The surface this binder covers is a mixed one, assembled from strands, helices and loops. Tryptophan, phenylalanine and proline offer apolar patches, while arginines, a glutamate and a histidine sit close by. A good partner therefore has to place greasy side chains and polar ones with equal care.

The target is TilS, the tRNA lysidine(34) synthetase, from a Chloroflexota bacterium; the chain shown may be only one domain of it. TilS enzymes modify a cytidine in the anticodon of an isoleucine tRNA, which changes the codon that the tRNA reads. The binder is a nanobody, numbered here simply by position along the chain. No laboratory measurement stands behind these notes: the structures and the effects on binding were all computed.

Target sequence: MTEAPRERVPAEPVRIAVPGETSLPCWHVTARVIAGAADASPGAFVAHFDAARLGTCLFVRRRRTGDRFRPLGMSGEKKLQDFMVDARIPAAHRDEVPIVCSESQIAWVVGWRIDDRMKVSPDTRAVLRLEFSPE

Starting binder sequence: DVQLVESGGGLVQAGGSLGLSCAASGTIVDAIIMGWYRQAPGKQREMVATSYVILSPYYADSAKGRFTISRDNAKNTVYLQMNSLKPEDTAVYYCNYRGNDGYVREYDYWGQGTQVTVSS

Folding the sequences together gives this model.
């Protein structure tokens, strides 16, 4: 067993500033609301959302038993545990993956996949851009 | 197409050290997990070390204290420094990159392997 992991994702949800910046133990989170299109080639730690669908009341937390979301590109919800197994995320790292959520649902499994219901579409008027930078 | 190519393997005496590297050829979108696995003759492939982004690496018990994984994200390169090598570390070592294509597809790329032989 190695020494205790340096990085933690909060078990209790932490409200993030939208727009604005939020410091977490291992991550710096930047949220911007922009007009126009998402970045052409966002990195794994940048995501774009329809701002009206997602809203601004957002939190970061650790995964929880029973979590579900609808991965981008899929038509139905999937258990987060099943998503992480299928994505081949090692069990040792699963609790280190930040989960962005609204009051009602998961919006982003950070680094892996957004919820399909929050994606930018042709009728999106404003884009919410979230970026996680390791600290 | 992405190809992973390991290098740095070879023959070394027990107690010695080797540094392995793995470079990606072709275009790869941000690897989230880079890792090293090994397979000895007649054995199943086993994890040696994994690096989740720049966060805490995870090591198999057999590697702790002797091996160090590191990565250079700008070059899409992962390294394994192996110290205090033992004959039981003899194996083909493979690198593995996991991530997504910046959209909806997760990827899981494997290298061809590099032989490490530790003599008594």
């Amino acid at each position: 067993m190695t020494e205790a992991p340096r990085e933690r994702v909060p078990a209790e949800p932490v409200r993030i500033a939208v727009p604005g910046e939020t410091s977490l133990p291992c991550w710096h989170v930047t949220a911007r609301v922009i007009a126009g299109a998402a970045d052409a080639s966002p990195g794994a730690f940048v995501a774009h959302f329809d701002a009206a669908r997602l809203g601004t009341c957002l939190f970061v937390r650790r995964r929880r038993t029973g979590d579900r979301f609808r991965p981008l590109g899929m038509s139905g919800e999937k258990k987060l545990q099943d998503f992480m197994v299928d994505a081949r995320i090692p069990a040792a790292h699963r609790d280190e993956v930040p989960i962005v959520c609204s009051e009602s649902q998961i919006a982003w499994v950070v680094g892996w996949r957004i919820d399909d219901r929050m994606k930018v579409s042709p009728d999106t008027r404003a884009v919410l851009r979230l970026e996680f930078s390791p600290e | 197409d992405v190809q992973l190519v390991e290098s740095g393997g070879g023959l070394v005496q027990a107690g010695g050290s080797l540094g392995l590297s793995c470079a990606a050829s072709g275009t790869i979108v941000d690897a989230i997990i880079m890792g090293w696995y090994r397979q000895a003759p007649g054995k199943q492939r086993e994890m040696v070390a994994t690096s989740y982004v720049i966060l805490s690496p995870y090591y198999a018990d057999s590697a702790k204290g002797r091996f160090t994984i590191s990565r250079d994200n700008a070059k899409n390169t992962v390294y394994l420094q192996m110290n205090s090598l033992k004959p039981e570390d003899t194996a083909v070592y493979y690198c593995n990159y996991r991530g997504n294509d910046g959209y909806v597809r997760e990827y899981d790329y494997w290298g061809q392997g590099t032989q490490v032989t530790v003599s008594s």

In the starting model, the binder's CDR1 lay against the target's Ala44, Pro90 and Trp112. CDR2 ran past His93, Glu96, Phe45 and Pro134. CDR3 covered Leu72 and Arg88, and its Glu106 formed a salt bridge with the target's Arg113. Each round altered the best design so far, called the incumbent, and a variant replaced it only if it ranked better.

The first round made the change Y52F in CDR2. Tyr52 had packed against the target's His93, Glu96 and Val97. The variant was inferior by the score, so the starting design stayed the incumbent. Phe52 had no reliably modelled placement. Only a hydroxyl separates the two side chains, so that polar group probably mattered, even though the starting contacts showed no hydrogen bond from it.

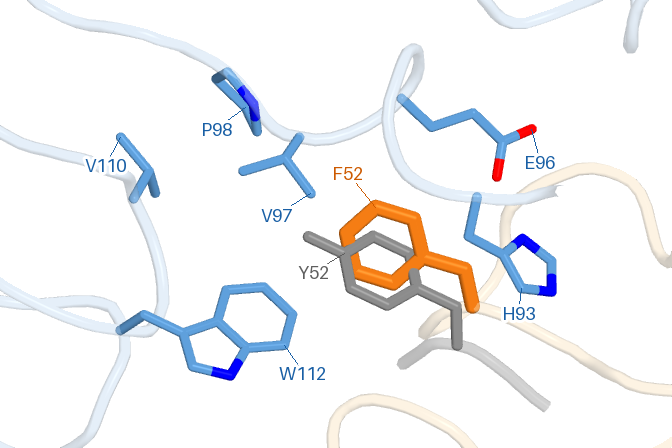
Y52F, with the old side chain in gray, the new one in orange and target residues, including His93, Glu96 and Val97, in blue. In every panel, a dashed line is a polar contact in that particular model; the description keeps to bonds found in a majority of the models.

The second round paired I32V in CDR1 with V104Y in CDR3. Ile32 had packed on the target's Ala44, Gly111 and Trp112; Val104 had packed on Leu72 and made a backbone hydrogen bond to Arg113. The modelled interface improved, and both changes were carried forward. Val32 now met Phe45 and Trp112, while Tyr104 kept to Leu72. Nearby, the binder's Asp101 and Tyr103 gained hydrogen bonds to Gly43 and to the backbone of Asp39. The larger aromatic ring at 104 may have helped, but this round could not separate the two changes.

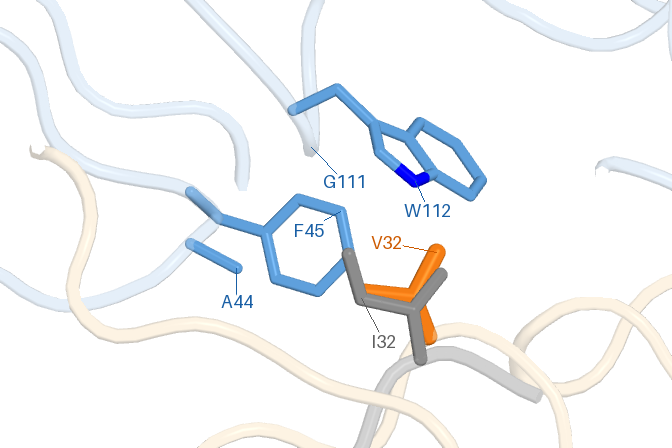
I32V beside the target's Ala44, Phe45, Gly111 and Trp112.

Round three combined L55P and Y58H in CDR2 with G102Y in CDR3. Leu55 had packed on the target's Arg8, Cys26 and Glu96, and Tyr58 on Ala92, while Gly102 had made only slight contact with Gly43 and Ala44. The trio was expected to enhance affinity and became part of the incumbent. Pro55 made a backbone hydrogen bond to Arg8, His58 stayed on Ala92, and Tyr102 packed on Pro42. Binder Tyr52 also gained a hydrogen bond to the backbone of Glu96. Tyr102 plausibly contributed by putting a ring where there had been no side chain, though the credit belongs to the three together.

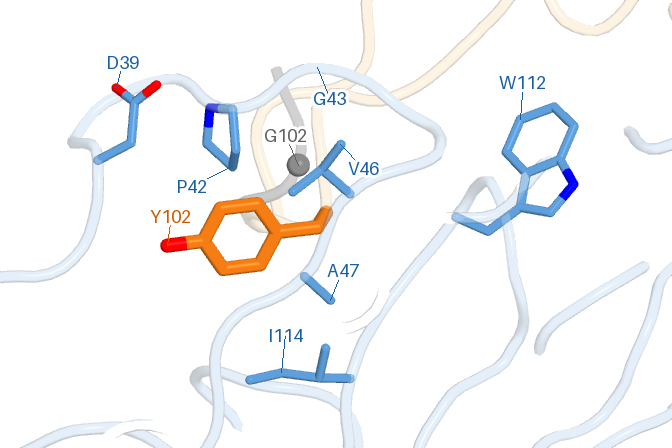
G102Y near the target's Pro42, Gly43, Val46 and Trp112.

Another triple followed: D30V in CDR1, with I54F and S56K in CDR2. Asp30 had hydrogen-bonded to the backbone of the target's Ala44 and packed on Phe45. Ile54 had packed on Arg8, Cys26, Trp27 and Pro134, with a backbone hydrogen bond to Arg8, and Ser56 had hydrogen-bonded to Glu96. The calculation strongly disfavored this variant, and the incumbent stood. None of the three new residues could be placed with confidence. Phenylalanine is bulkier than isoleucine and may have crowded its site, but nothing here isolates the damage to one change.

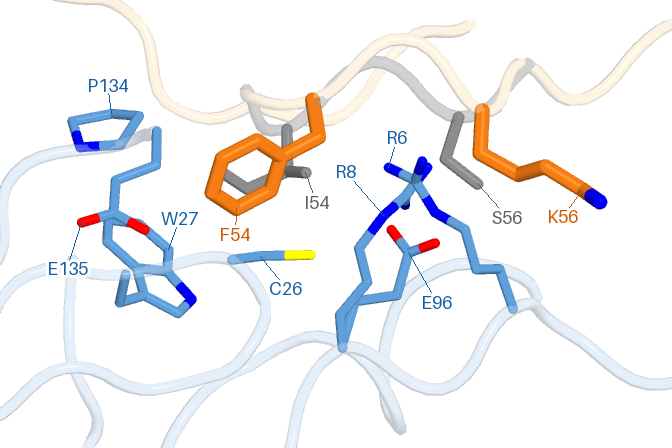
I54F and S56K near the target's Arg8, Cys26, Trp27, Glu96 and Pro134.

The fifth round tried V32I, restoring the original residue in the newer background. Val32 had packed on the target's Phe45, Gly111 and Trp112. By the score the two were practically level, and Val32 was kept. Ile32 touched the same three residues, although binder Ile33 lost its packing on Trp112 and Tyr104 its backbone hydrogen bond to Arg113. Both side chains are apolar and similar in shape, which probably explains the tie.

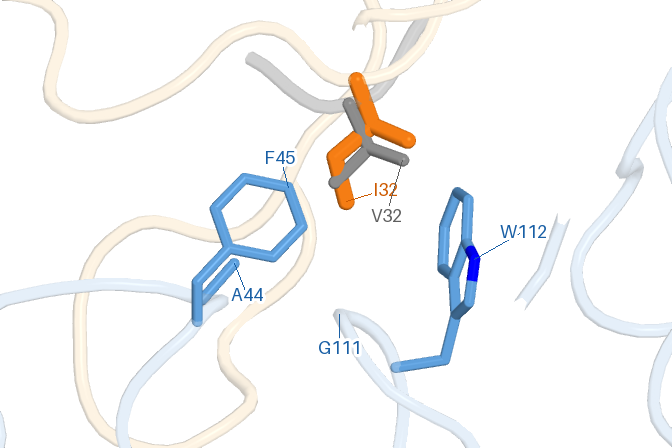
V32I beside the target's Ala44, Phe45, Gly111 and Trp112.

Next came P55G in CDR2. Pro55 had given a backbone hydrogen bond to the target's Arg8. The modelled interface deteriorated badly, and the proline remained. Gly55 made only faint contact with Arg8 and Glu96. Hydrogen bonds from binder residues Asp30, Ile54 and Ser56 disappeared as well. Glycine is far more flexible than proline, so the loop may have lost the shape that held these contacts together.

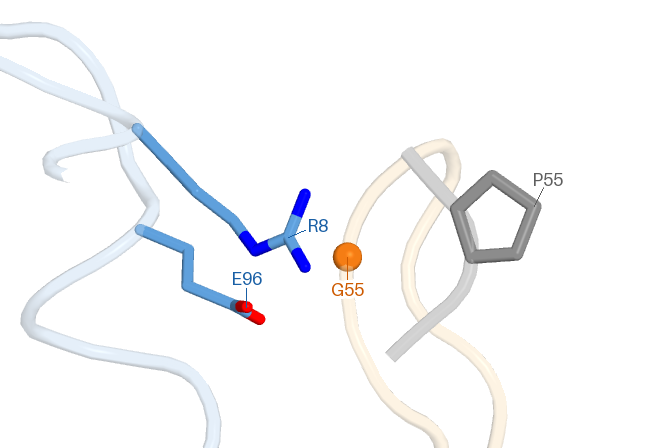
P55G near the target's Arg8 and Glu96.

Round seven changed V53G, also in CDR2. Val53 had packed on the target's Trp27 and Phe45. The variant was expected to reduce affinity greatly, and the incumbent was unchanged. Gly53 had no dependable position in the model. The likely reason is simple: glycine has no side chain to lay against two aromatic residues.

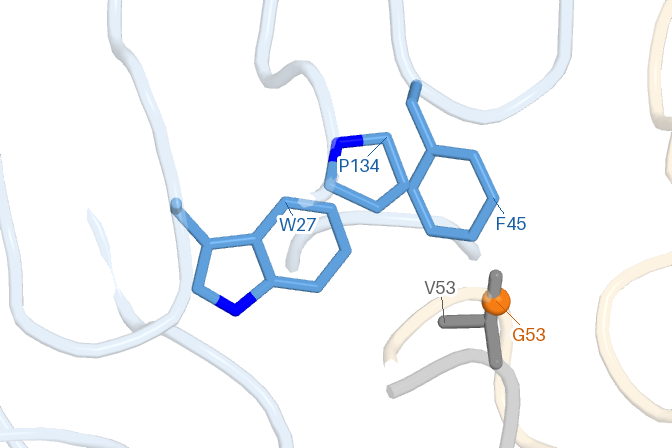
V53G near the target's Trp27, Phe45 and Pro134.

The eighth round turned to CDR3 with N100S. Asn100 had packed on the target's Trp112 and hydrogen-bonded to its backbone. Here the calculation favored the change, and Ser100 entered the incumbent. It still packed on Trp112, but the hydrogen bond was no longer seen in this model. The contacts therefore do not explain the gain; a smaller polar side chain may simply have fitted better.

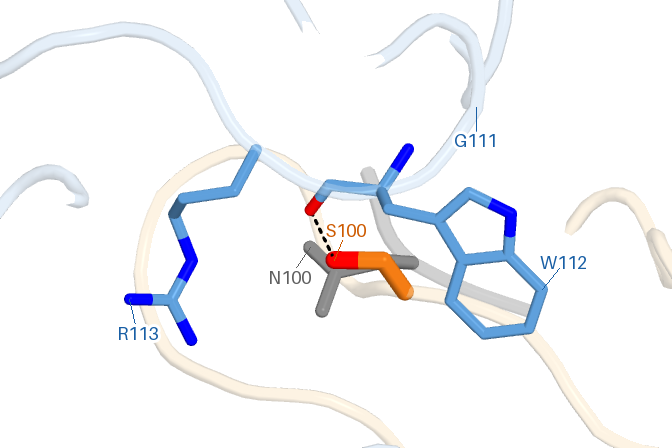
N100S beside the target's Gly111, Trp112 and Arg113.

Round nine joined I54D in CDR2 to E106W in CDR3. Ile54 had packed on the target's Cys26, Trp27 and Pro134. Glu106 had packed on Phe83 and Trp112 and formed a salt bridge with Arg113. The pair was far inferior by the score and was dropped. Asp54 did gain a salt bridge with Arg8, but it sat near the like-charged Glu96 and lost the apolar packing. Trp106 spread over Asp86, Ala87, Trp112 and Arg113 without the old salt bridge. Either loss could have hurt, and the round does not say which weighed more.

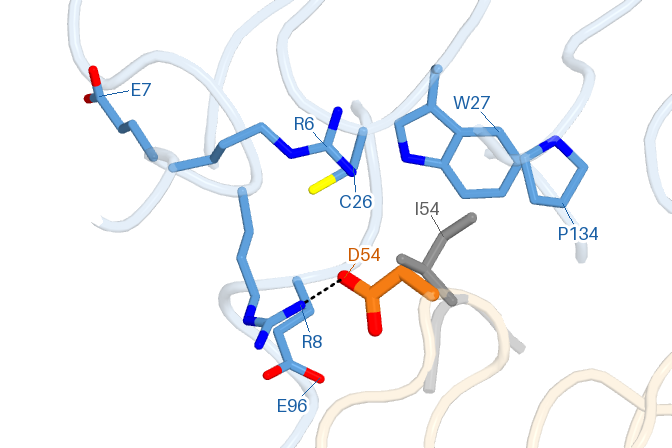
I54D near the target's Arg8, Cys26, Trp27, Glu96 and Pro134.

The change in round ten was Y104F. Tyr104 had made a backbone hydrogen bond to the target's Arg113. Predicted affinity was essentially unchanged, so the tyrosine stayed. Phe104 kept that backbone bond and packed on Ala47, Leu72 and Arg113. The aromatic ring seems to be what counts at this position, with the hydroxyl adding little.

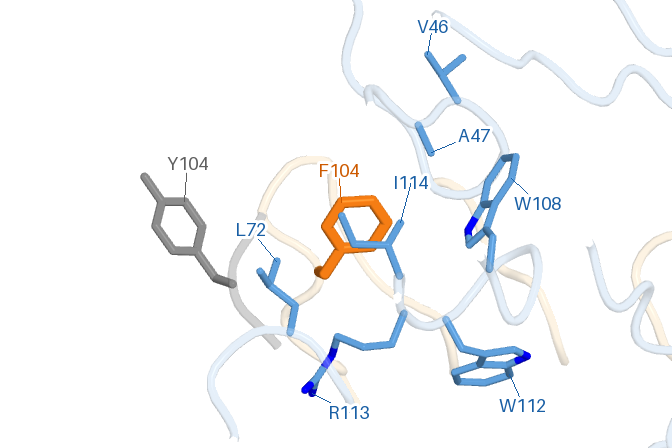
Y104F near the target's Ala47, Leu72, Trp112 and Arg113, with the old binder laid onto the new pose.

In the eleventh round, CDR1 received I33L. Ile33 had packed on the target's Pro90, His93 and Trp112. The calculation disfavored leucine, and Ile33 was retained. Leu33 kept all three neighbors and even added Ile89, so the contacts do not account for the drop. Leucine is the same size but branches differently, and that may have suited the pocket less well.

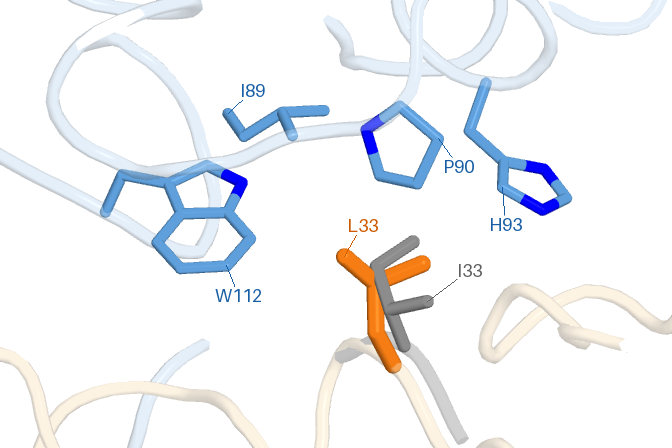
I33L among the target's Ile89, Pro90, His93 and Trp112.

A similar swap, I54L, was made in CDR2 in round twelve. Ile54 had packed on the target's Cys26, Trp27 and Pro134. The modelled interface neither improved nor deteriorated to any real extent, and the incumbent kept its isoleucine. Leu54 held the same packing and added Arg8, with a backbone hydrogen bond to it, while binder Asp30 lost its bond to the backbone of Ala44. Either apolar side chain appears to fill this site.

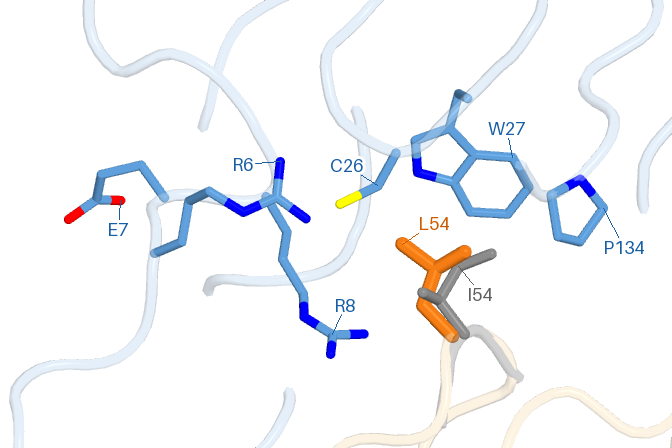
I54L near the target's Arg8, Cys26, Trp27 and Pro134.

Round thirteen made R98K, at the start of CDR3. Arg98 had packed on the target's Arg88 and hydrogen-bonded to its backbone. The variant was superior by the score, and Lys98 was carried forward. It packed on Arg88 and Pro90, without the hydrogen bond. Both side chains are positively charged, so charge does not explain the gain, and the contacts offer only the added packing on Pro90 as a hint.

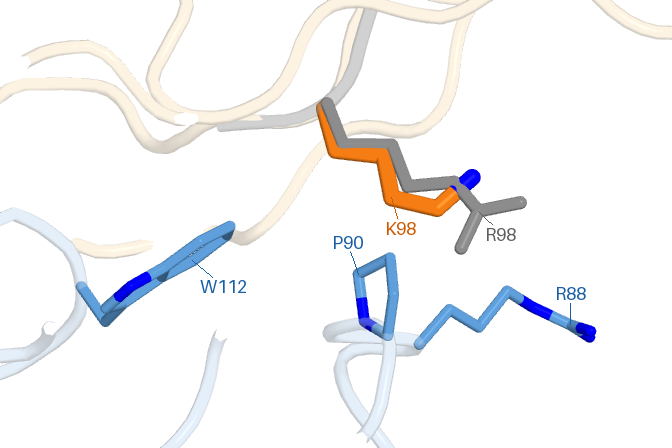
R98K beside the target's Arg88, Pro90 and Trp112.

Position 33 came up again in round fourteen, this time as I33E. Ile33 still packed on the target's Pro90, His93 and Trp112. Affinity was expected to fall sharply, and the change was rejected. Glu33 touched the same residues and even gained a hydrogen bond to His93. That gain probably did not repay the cost of putting a charged side chain against proline and tryptophan.

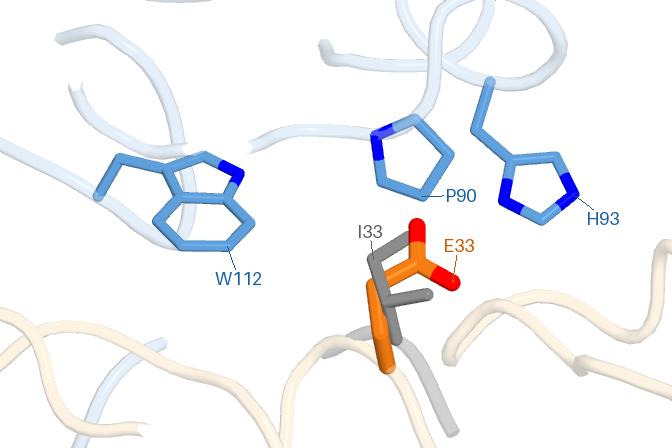
I33E among the target's Pro90, His93 and Trp112.

The fifteenth round coupled S56D in CDR2 with R105I in CDR3. Ser56 had hydrogen-bonded to the target's Glu96, and Arg105 had only grazed Arg113. The interface deteriorated severely in the model, leaving the incumbent in place. Asp56 formed a salt bridge with Arg8 but also lay close to Glu96, and Ile105 had no lasting contact with the target. Repulsion between the two acids is a plausible cost, though the effect of R105I was not separated from it.

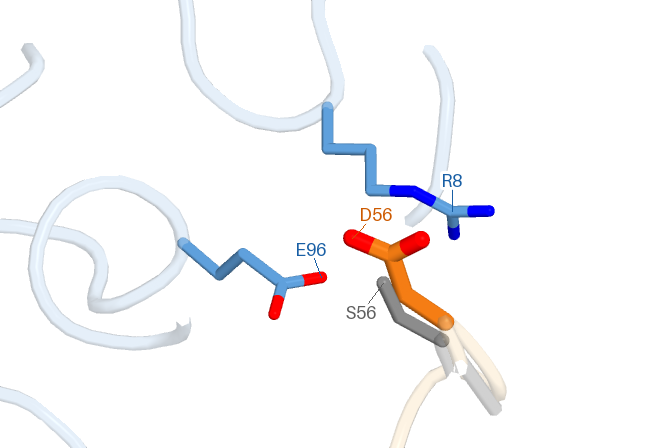
S56D between the target's Arg8 and Glu96.

Round sixteen put I33P in CDR1 together with P57D in CDR2. Ile33 had its usual packing on the target's Pro90, His93 and Trp112, whereas Pro57 had no steady contact with the target. The double change was strongly disfavored by the calculation, and neither part was kept. Neither new residue settled into a trustworthy position. Proline restricts the backbone and may have disturbed CDR1, but the share due to P57D is unknown.

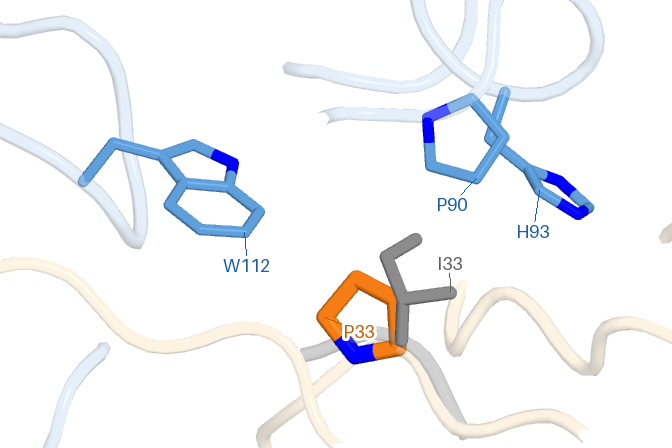
I33P near the target's Pro90, His93 and Trp112, laid onto the earlier design's pose.

The seventeenth round made G99F in CDR3. Gly99 had barely met the target's Trp112. The result was inferior by the score, and the glycine stayed. Phe99 touched Trp112 just as lightly, although binder Ile33 picked up packing on Ile89. A large apolar ring that finds so little to rest on probably brings more burden than benefit.

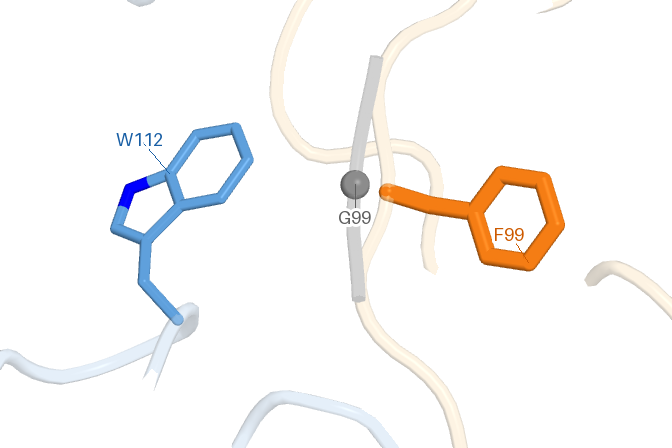
G99F near the target's Trp112.

Round eighteen returned to Y52F, now in the improved background. Tyr52 had packed on the target's Trp27, His93, Glu96 and Val97 and hydrogen-bonded to the backbone of Glu96. Affinity was again expected to be reduced, and the tyrosine remained. Phe52 kept all of the packing but lost the hydrogen bond. That is the likeliest reason for the drop, and it agrees with the first round's hint that the hydroxyl mattered.

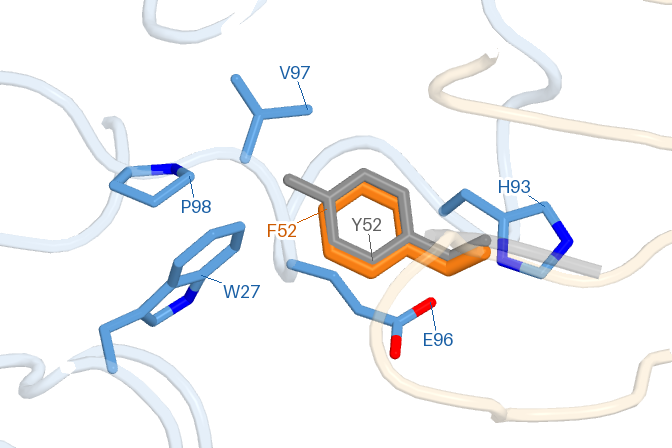
Y52F near the target's Trp27, His93, Glu96, Val97 and Pro98.

The overall best was therefore the incumbent from round thirteen, which carried I32V, V104Y, L55P, Y58H, G102Y, N100S and R98K. It ranked far above the starting design, and its predicted interface was a confident one.

Final binder sequence: DVQLVESGGGLVQAGGSLGLSCAASGTIVDAVIMGWYRQAPGKQREMVATSYVIPSPHYADSAKGRFTISRDNAKNTVYLQMNSLKPEDTAVYYCNYKGSDYYYREYDYWGQGTQVTVSS

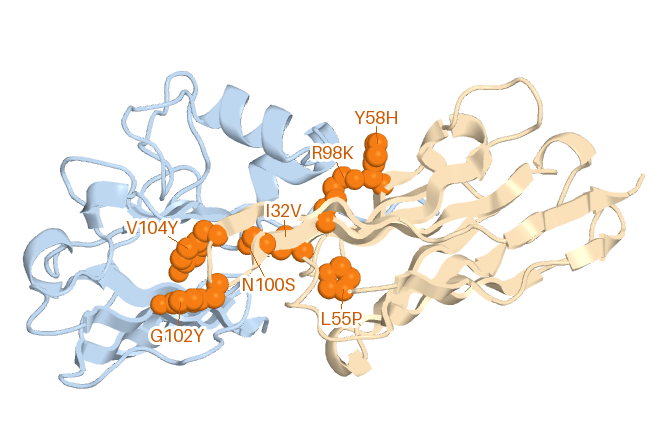
The whole final complex, with the target in pale blue, the binder in pale orange and the side chains that differ from the start as orange spheres.

What, then, do the predictions favor against this target? At the center, they favor apolar side chains of the right shape. Position 33 should stay isoleucine against the target's Pro90, His93 and Trp112: leucine was worse and glutamate much worse, and proline failed in company with another change. Position 32 accepted valine or isoleucine, and position 54 isoleucine or leucine. Position 53 needs a real side chain, such as valine, to cover Trp27 and Phe45.

Some polar groups also carry weight. Tyr52 outranked phenylalanine twice, most likely through its hydroxyl. Ser56 hydrogen-bonds to the target's Glu96; lysine and aspartate there appeared only in poor combinations, so the case for serine is suggestive. Glu106 pairs with Arg113, and its replacement by tryptophan was likewise tested only alongside another change. Asp108 forms a salt bridge with Arg88, and Thr50 a hydrogen bond with His93, but neither was varied.

In CDR3, an aromatic residue suits position 104, with or without a hydroxyl. Serine was preferred to asparagine at 100, and lysine to arginine at 98, for reasons the contacts leave open. Tyr102, Pro55 and His58 arrived together, so their separate merits are unproven, although proline at 55 was clearly preferred to glycine.

The predictions advise against glycine at 53 or 55, a charge at 33 and a bulky ring at 99. They also urge caution with an acid near Glu96: a new salt bridge to Arg8 accompanied two of the poorest results, though each time a second change was present.